# Antibody Fv variants against a Bacteroidota endonuclease

The target is an endonuclease from Bacteroidota: MKYYVYVLKSTMIEKHYVGFSTNVPRRLREHNAGKNRSTKPYRPYEILFIEAFDNKEGALSREKFLKSGQGREYIKKASWRNPPEADRLNTSPPMAGRI

The starting Fv, numbered sequentially along each chain, is: VH: QVQLVQSGAEVKKPGASVKVSCKASGYTFTNNEIHWVRQAPGQGLEWMGRINPRGGITKYAPRLQDRVTMTRDTSTSTVYMELSSLRSEDTAVYYCARLPPQNDPTEDYWGQGTTVTVSS VL: DVVMTQSPLSLPVTLGQPASISCKSSQSLEFFGMLAFLNWFQQRPGQSPRRLIYEASKRDSGVPDRFSGSGSGTDFTLKISRVEAEDVGVYYCMQNFQSVYTFGQGTRLEIK

The predicted pose of the binder on its target:
Amino acid sequence: MKYYVYVLKSTMIEKHYVGFSTNVPRRLREHNAGKNRSTKPYRPYEILFIEAFDNKEGALSREKFLKSGQGREYIKKASWRNPPEADRLNTSPPMAGRI
Amino acid sequence: QVQLVQSGAEVKKPGASVKVSCKASGYTFTNNEIHWVRQAPGQGLEWMGRINPRGGITKYAPRLQDRVTMTRDTSTSTVYMELSSLRSEDTAVYYCARLPPQNDPTEDYWGQGTTVTVSS
Amino acid sequence: DVVMTQSPLSLPVTLGQPASISCKSSQSLEFFGMLAFLNWFQQRPGQSPRRLIYEASKRDSGVPDRFSGSGSGTDFTLKISRVEAEDVGVYYCMQNFQSVYTFGQGTRLEIK
Repeated sequence: MKYYVYVLKSTMIEKHYVGFSTNVPRRLREHNAGKNRSTKPYRPYEILFIEAFDNKEGALSREKFLKSGQGREYIKKASWRNPPEADRLNTSPPMAGRI
Repeated sequence: QVQLVQSGAEVKKPGASVKVSCKASGYTFTNNEIHWVRQAPGQGLEWMGRINPRGGITKYAPRLQDRVTMTRDTSTSTVYMELSSLRSEDTAVYYCARLPPQNDPTEDYWGQGTTVTVSS
Repeated sequence: DVVMTQSPLSLPVTLGQPASISCKSSQSLEFFGMLAFLNWFQQRPGQSPRRLIYEASKRDSGVPDRFSGSGSGTDFTLKISRVEAEDVGVYYCMQNFQSVYTFGQGTRLEIK
């Protein structure tokens, strides 16, 4: 089972949401349906990028990083990139191991 | 029911500007993005840009970003698209559309289109 | 920008026969084999466009089940199992993988 860390970009204001799930399509629909208190005021959202992990611990560690101040800067730089292949290991060090 | 009603046809000379309006009704105006799409005679659809009416944040097609401006007036539930430095190749039907976000089953809605003719 | 390439550009079809339209993107429209940010639009003569298919294969409400979408990665297909007279028009694929959307060139479907 794969675990995904996903970053959403608000289409309304300069705001990102970082989440963790095994089912990103369902979570995106839930966010845009207003089912999450923190994202509801700034809907709709779009996916900025997704990172895959072989285990939950790796995904949770990455989620924590992306919610940090250093993570916010990483997300800013990533928003200027074209994500060409939706690379499953689009991170420099493979924090979640191999896919 | 959701409606997008656009302003009437325009005839312009090269170098002028045009501002097309799109009045929304039948839903909460600030809850959905409005996109602009144009279609030159006998040609396909060209996406021009998008605006979120709540915050006014825009994104434009790179080819047009130096000439296009999208704005909104929440008090009248109206979106505007202005295209400057018009050229003959800007002759087209201009549509506004309420397009759903990614992977969203919500129905799309389109305005009736506004013909803009640029001729000398 | 993501380039969307359709084929054929002109598709004459006999009533009741199947039709198939190809759309290829210059880059993958998926993340890890999930979420295909590929949409199909129909524009009937003299009308505004309307969406038929989202997420590559999901039909919008009110779209007849003779329309189906398939594909993944960079290769996508719209099929009409039995073409009817009301299906005449131009069909566009469109990607919303990026915040800048792009359409294919369109495929004109005509009854011969």

All structures and outcomes are computed rather than measured, so every statement about binding is a prediction.

## 1. Heavy-chain R50N

Heavy-chain R50N ranks about the same as the starting design, which remains the parent. Arginine forms a salt bridge with target E46, whereas the shorter, neutral asparagine makes no consistent contact. The ion pair therefore appears to add little in this background.

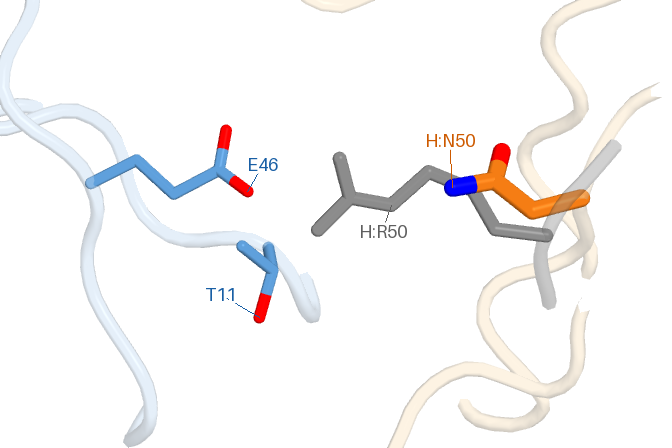
Heavy-chain R50N, with the old side chain in gray, the new one in orange, and target T11 and E46 in blue. Each close-up shows one of several predicted models, with close polar atoms joined by dashes; some don't hold up in repeat predictions, and the text doesn't count them.

## 2. Heavy-chain R54I and light-chain F32I

Together, heavy-chain R54I and light-chain F32I rank lower than the parent. Heavy-chain R54 lies against target M12 and hydrogen-bonds to the target P41 backbone, while light-chain F32 contacts target Y4, I50, E51, A52 and D87. Isoleucine offers neither a side-chain hydrogen bond nor a flat ring. However, the variant cannot be placed reliably on the target, and neither substitution can be blamed alone.

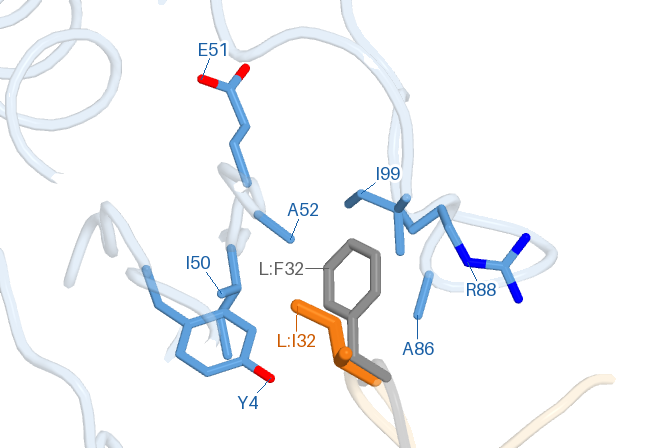
Light-chain F32I, overlaid on the parent's pose near target Y4, I50, E51 and A52.

## 3. Light-chain L35K

Light-chain L35K also ranks lower. Leucine rests against target P25, a nonpolar contact on a helix. The variant's placement is uncertain, but a plausible cost is bringing a charged group onto a surface suited to hydrocarbon.

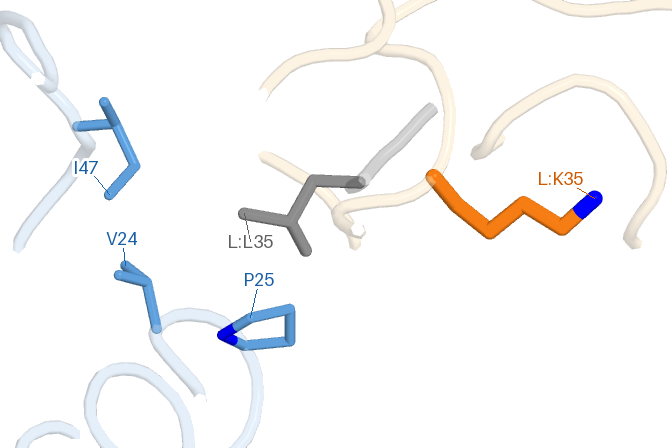
Light-chain L35K beside target V24, P25 and I47.

## 4. Heavy-chain G55Y

Heavy-chain G55Y leaves the ranking essentially unchanged and is not kept. Glycine only grazes target M12, while tyrosine lies against both M12 and I13. Covering more of this target loop brings no evident benefit.

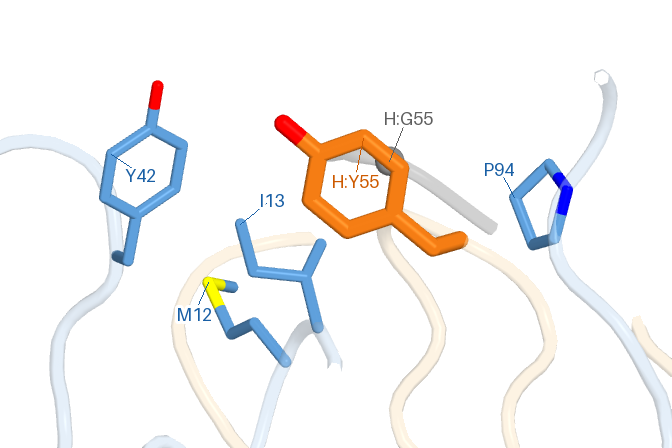
Heavy-chain G55Y near target M12, I13 and Y42.

## 5. Light-chain F32L

With light-chain F32L, the design ranks level with the parent, and phenylalanine stays. Leucine retains the contacts with target I50, E51 and A52 but gives up Y4 and D87, and light-chain M34 loses target P25. A smaller hydrophobic side chain seems sufficient against this target strand.

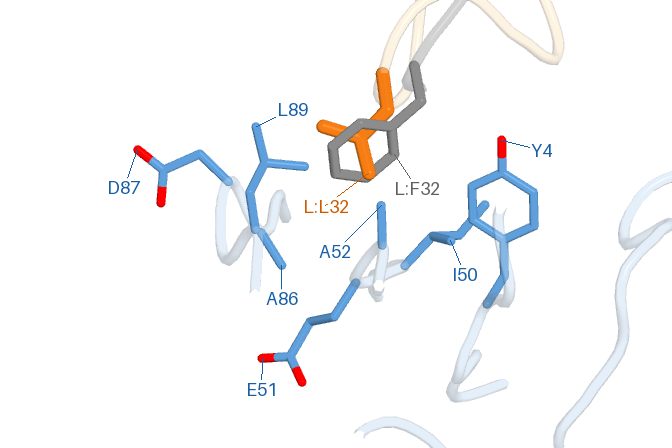
Light-chain F32L among target Y4, I50, E51, A52 and D87.

## 6. Heavy-chain E33L

Heavy-chain E33L ranks higher and becomes the parent. The glutamate contacts target T11 but places its negative charge near that of target E46. Leucine keeps the T11 contact and also reaches target P44. The gain probably reflects relief of charge repulsion, a better nonpolar fit against the proline, or both.

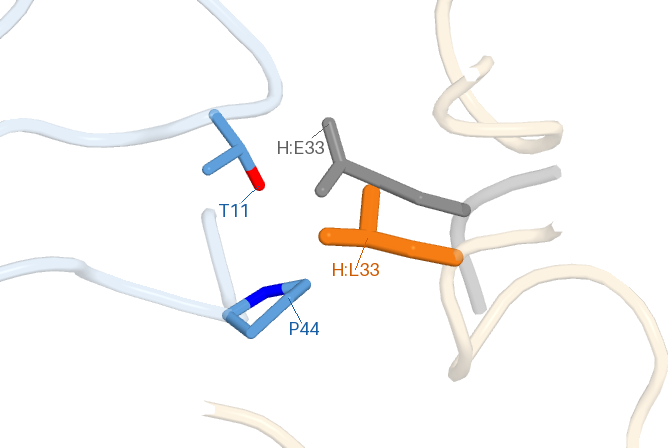
Heavy-chain E33L beside target T11 and P44.

## 7. Light-chain F32L

Repeated on the new parent, light-chain F32L again ranks about the same and is not adopted. Phenylalanine here contacts target Y4, I50, E51, A52 and L89, of which leucine keeps Y4 and A52. The Fv shifts, and heavy-chain N103 gains a backbone hydrogen bond with target R29, which may offset the lost packing.

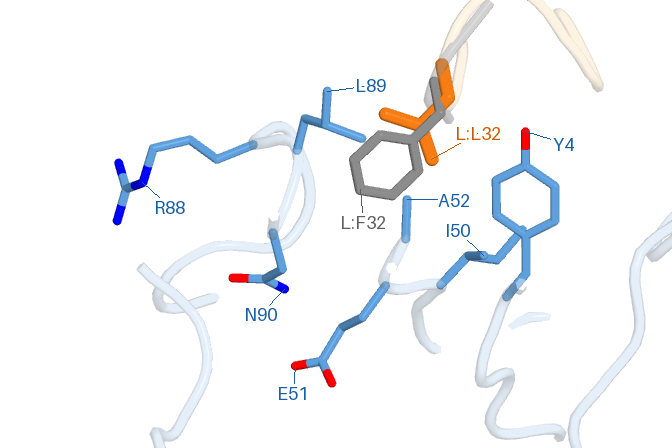
Light-chain F32L near target Y4, I50, E51, A52 and L89.

## 8. Light-chain A56G

Light-chain A56G makes no appreciable difference to the ranking, so the parent stands. Neither alanine nor glycine at this CDR-L2 position engages the target consistently, which fits the neutral result.

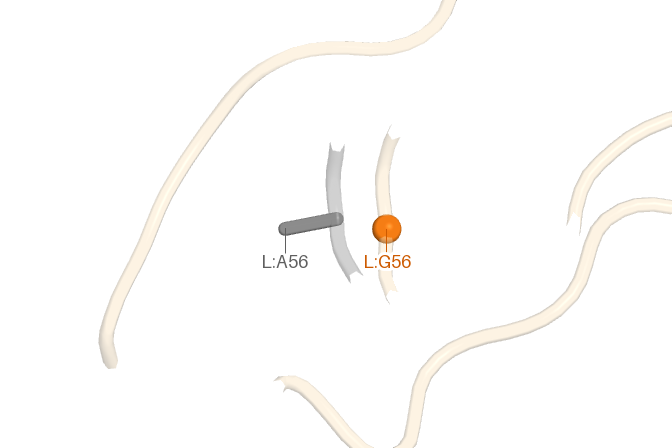
Light-chain A56G, with no target residue close enough to draw.

## 9. Light-chain F37Y

The light-chain F37Y variant ranks lower than the parent. Phenylalanine in this part of CDR-L1 sits against target I47, whereas tyrosine only brushes it. The added hydroxyl may be hard to accommodate beside an aliphatic side chain, displacing the ring.

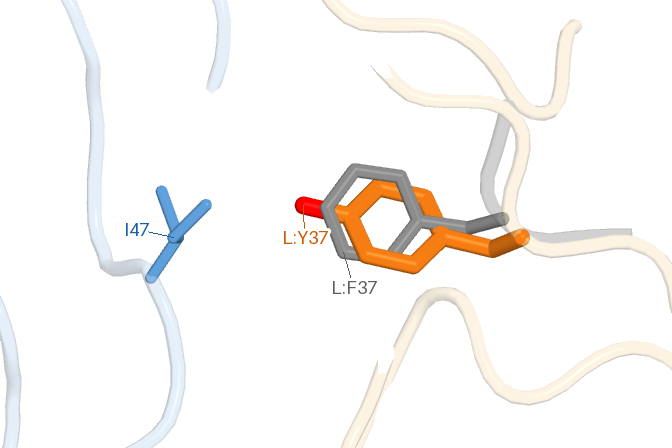
Light-chain F37Y next to target I47.

## 10. Light-chain F32W and S99N

Combining light-chain F32W and S99N lowers the ranking. Tryptophan keeps target Y4 and A52 but exchanges I50, E51 and L89 for P83 and E85. In CDR-L3, serine skims target E46, and asparagine skims both K9 and E46. Light-chain L35 gains target I50, while light-chain F31 loses target I47. The larger ring may disturb how CDR-L1 fits the target strand, although its effect is not isolated.

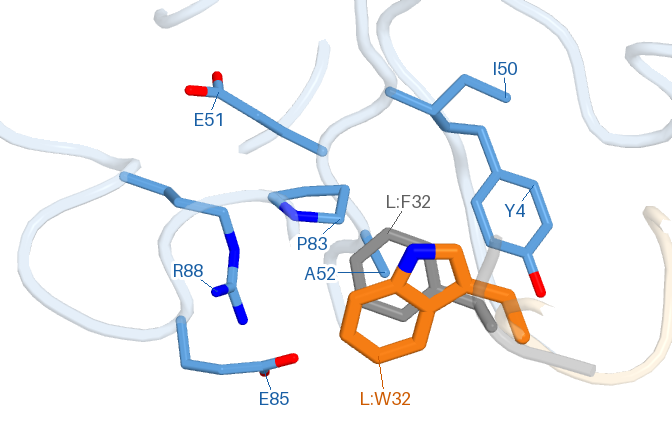
Light-chain F32W among target Y4, I50, E51, A52, P83 and E85.

## 11. Heavy-chain R54K

Heavy-chain R54K ranks higher and is carried forward. In the parent, this CDR-H2 arginine contacts only target M12. Lysine preserves that contact and the positive charge, and hydrogen-bonds to the target P41 backbone. Its compact amine may suit the site better, but arginine makes the same bond in the starting design, so the explanation is tentative.

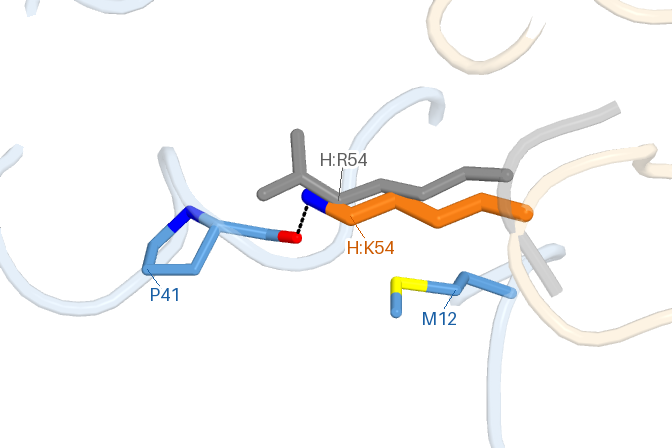
Heavy-chain R54K beside target M12 and P41.

## 12. Heavy-chain L33Y and I57W

Heavy-chain L33Y with I57W ranks far lower. Tyrosine retains target T11 but loses P44, and tryptophan retains target I13 but loses M12. The Fv moves, and heavy-chain N52 no longer packs against target T11. The bulky rings may crowd the heavy chain away from this target loop, though their separate contributions are unknown.

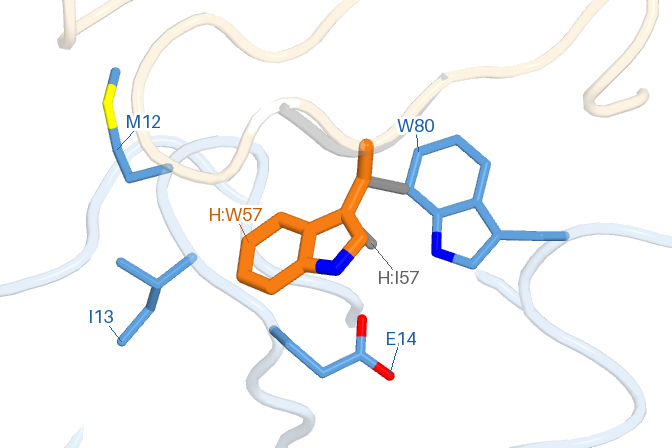
Heavy-chain I57W near target M12, I13, E14 and W80, with the parent overlaid on the new pose.

## 13. Light-chain F37D and Q98T

With light-chain F37D and Q98T, the design ranks far below the parent. Aspartate loses the contact that phenylalanine makes with target I47, while light-chain position 98 has no persistent contact before or after. Replacing a hydrophobic ring with a short, charged group is the likelier cause and agrees with trial 9, but Q98T may contribute.

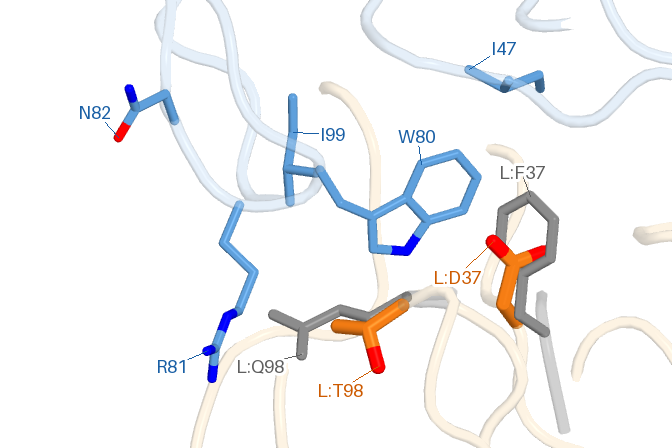
Light-chain F37D and Q98T with target I47, W80, R81 and N82.

## 14. Light-chain F97W

Light-chain F97W ranks on a par with the parent and is set aside. The CDR-L3 phenylalanine has no stable target contact, and tryptophan only just reaches target I47. Light-chain L35 also picks up target I50, but these additions appear too small to matter.

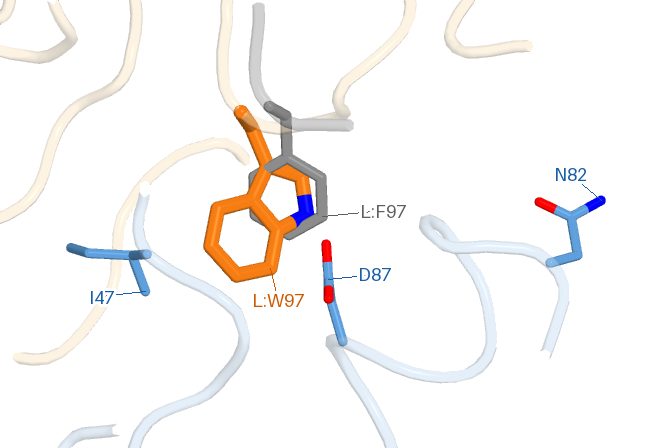
Light-chain F97W near target I47, N82 and D87.

## 15. Heavy-chain P53L and light-chain S28W

Heavy-chain P53L paired with light-chain S28W ranks higher, and both enter the parent. Heavy-chain position 53 has no regular target contact as either residue. In CDR-L1, tryptophan reaches target P84, which serine does not engage. The Fv repositions, bringing light-chain F31 and F97 against target P83 and letting light-chain Q98 hydrogen-bond to the target R81 backbone. Heavy-chain K54 loses its bond to target P41.

Aromatic faces pair well with proline rings, so the enlarged light-chain footprint plausibly explains the gain. Removing the heavy-chain proline could also help by changing the shape of CDR-H2, and neither substitution is tested alone.

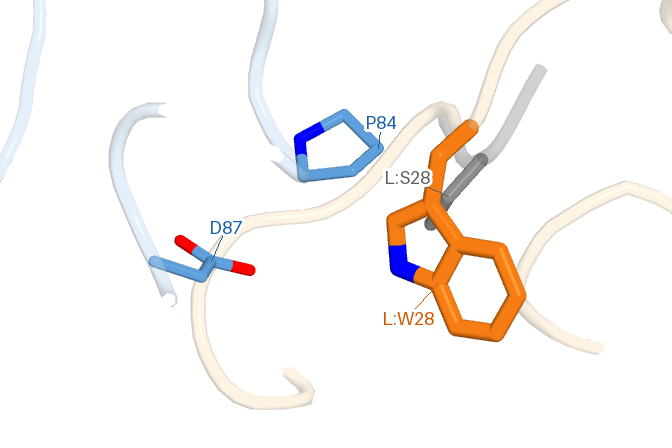
Light-chain S28W beside target P84 and D87.

## 16. Heavy-chain F29V and I57M

Heavy-chain F29V and I57M together leave the ranking about where it is, and neither is retained. Valine loses phenylalanine's marginal contact with target R43. Methionine keeps isoleucine's contacts with target M12 and I13 and extends to T11 and E14. As in trial 4, broader coverage of this loop yields no net gain, although the substitutions could offset each other.

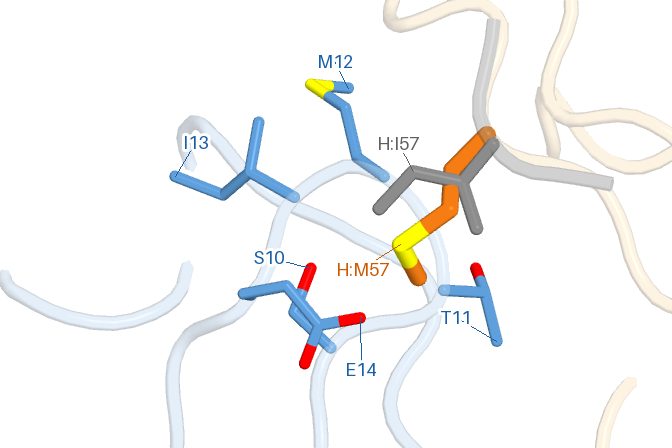
Heavy-chain I57M along target S10, T11, M12, I13 and E14.

## Final design and interface preferences

The best design comes from trial 15 and ranks far higher than the start, with a confidently predicted interface. It carries heavy-chain E33L, P53L and R54K and light-chain S28W.

Its sequence is: VH: QVQLVQSGAEVKKPGASVKVSCKASGYTFTNNLIHWVRQAPGQGLEWMGRINLKGGITKYAPRLQDRVTMTRDTSTSTVYMELSSLRSEDTAVYYCARLPPQNDPTEDYWGQGTTVTVSS VL: DVVMTQSPLSLPVTLGQPASISCKSSQWLEFFGMLAFLNWFQQRPGQSPRRLIYEASKRDSGVPDRFSGSGSGTDFTLKISRVEAEDVGVYYCMQNFQSVYTFGQGTRLEIK

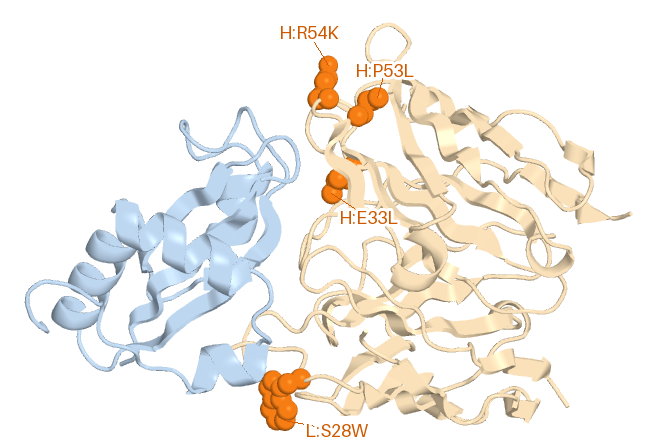
The final complex, with the target in pale blue, the Fv in pale orange and side chains that differ from the start as orange spheres.

On the light chain, the predictions favor a hydrophobic CDR-L1. Its F31, F32 and F37 cover the target strand from I47 to A52, and its M34 and L35 meet target P25. Light-chain position 37 does best with phenylalanine, while position 32 also accepts leucine. The aromatic light-chain W28 and F97 extend the interface over target P84 and P83, respectively.

On the heavy chain, they favor leucine at position 33 against target T11 and P44, lysine at 54 beside target M12, and a medium-sized nonpolar residue at 57. Heavy-chain N52 and Q102 hydrogen-bond to target T11 and the I47 backbone, respectively, and light-chain E55 pairs with target R29, though no trial varies these positions. The salt bridge from heavy-chain R50 appears dispensable in the starting design.

The predictions disfavor a negative charge at heavy-chain 33 near target E46, lysine at light-chain 35 and added polarity at light-chain 37. With less certainty, because the evidence comes from paired substitutions, they also disfavor large aromatics at heavy-chain 33 and 57 together, and isoleucine or tryptophan at light-chain 32.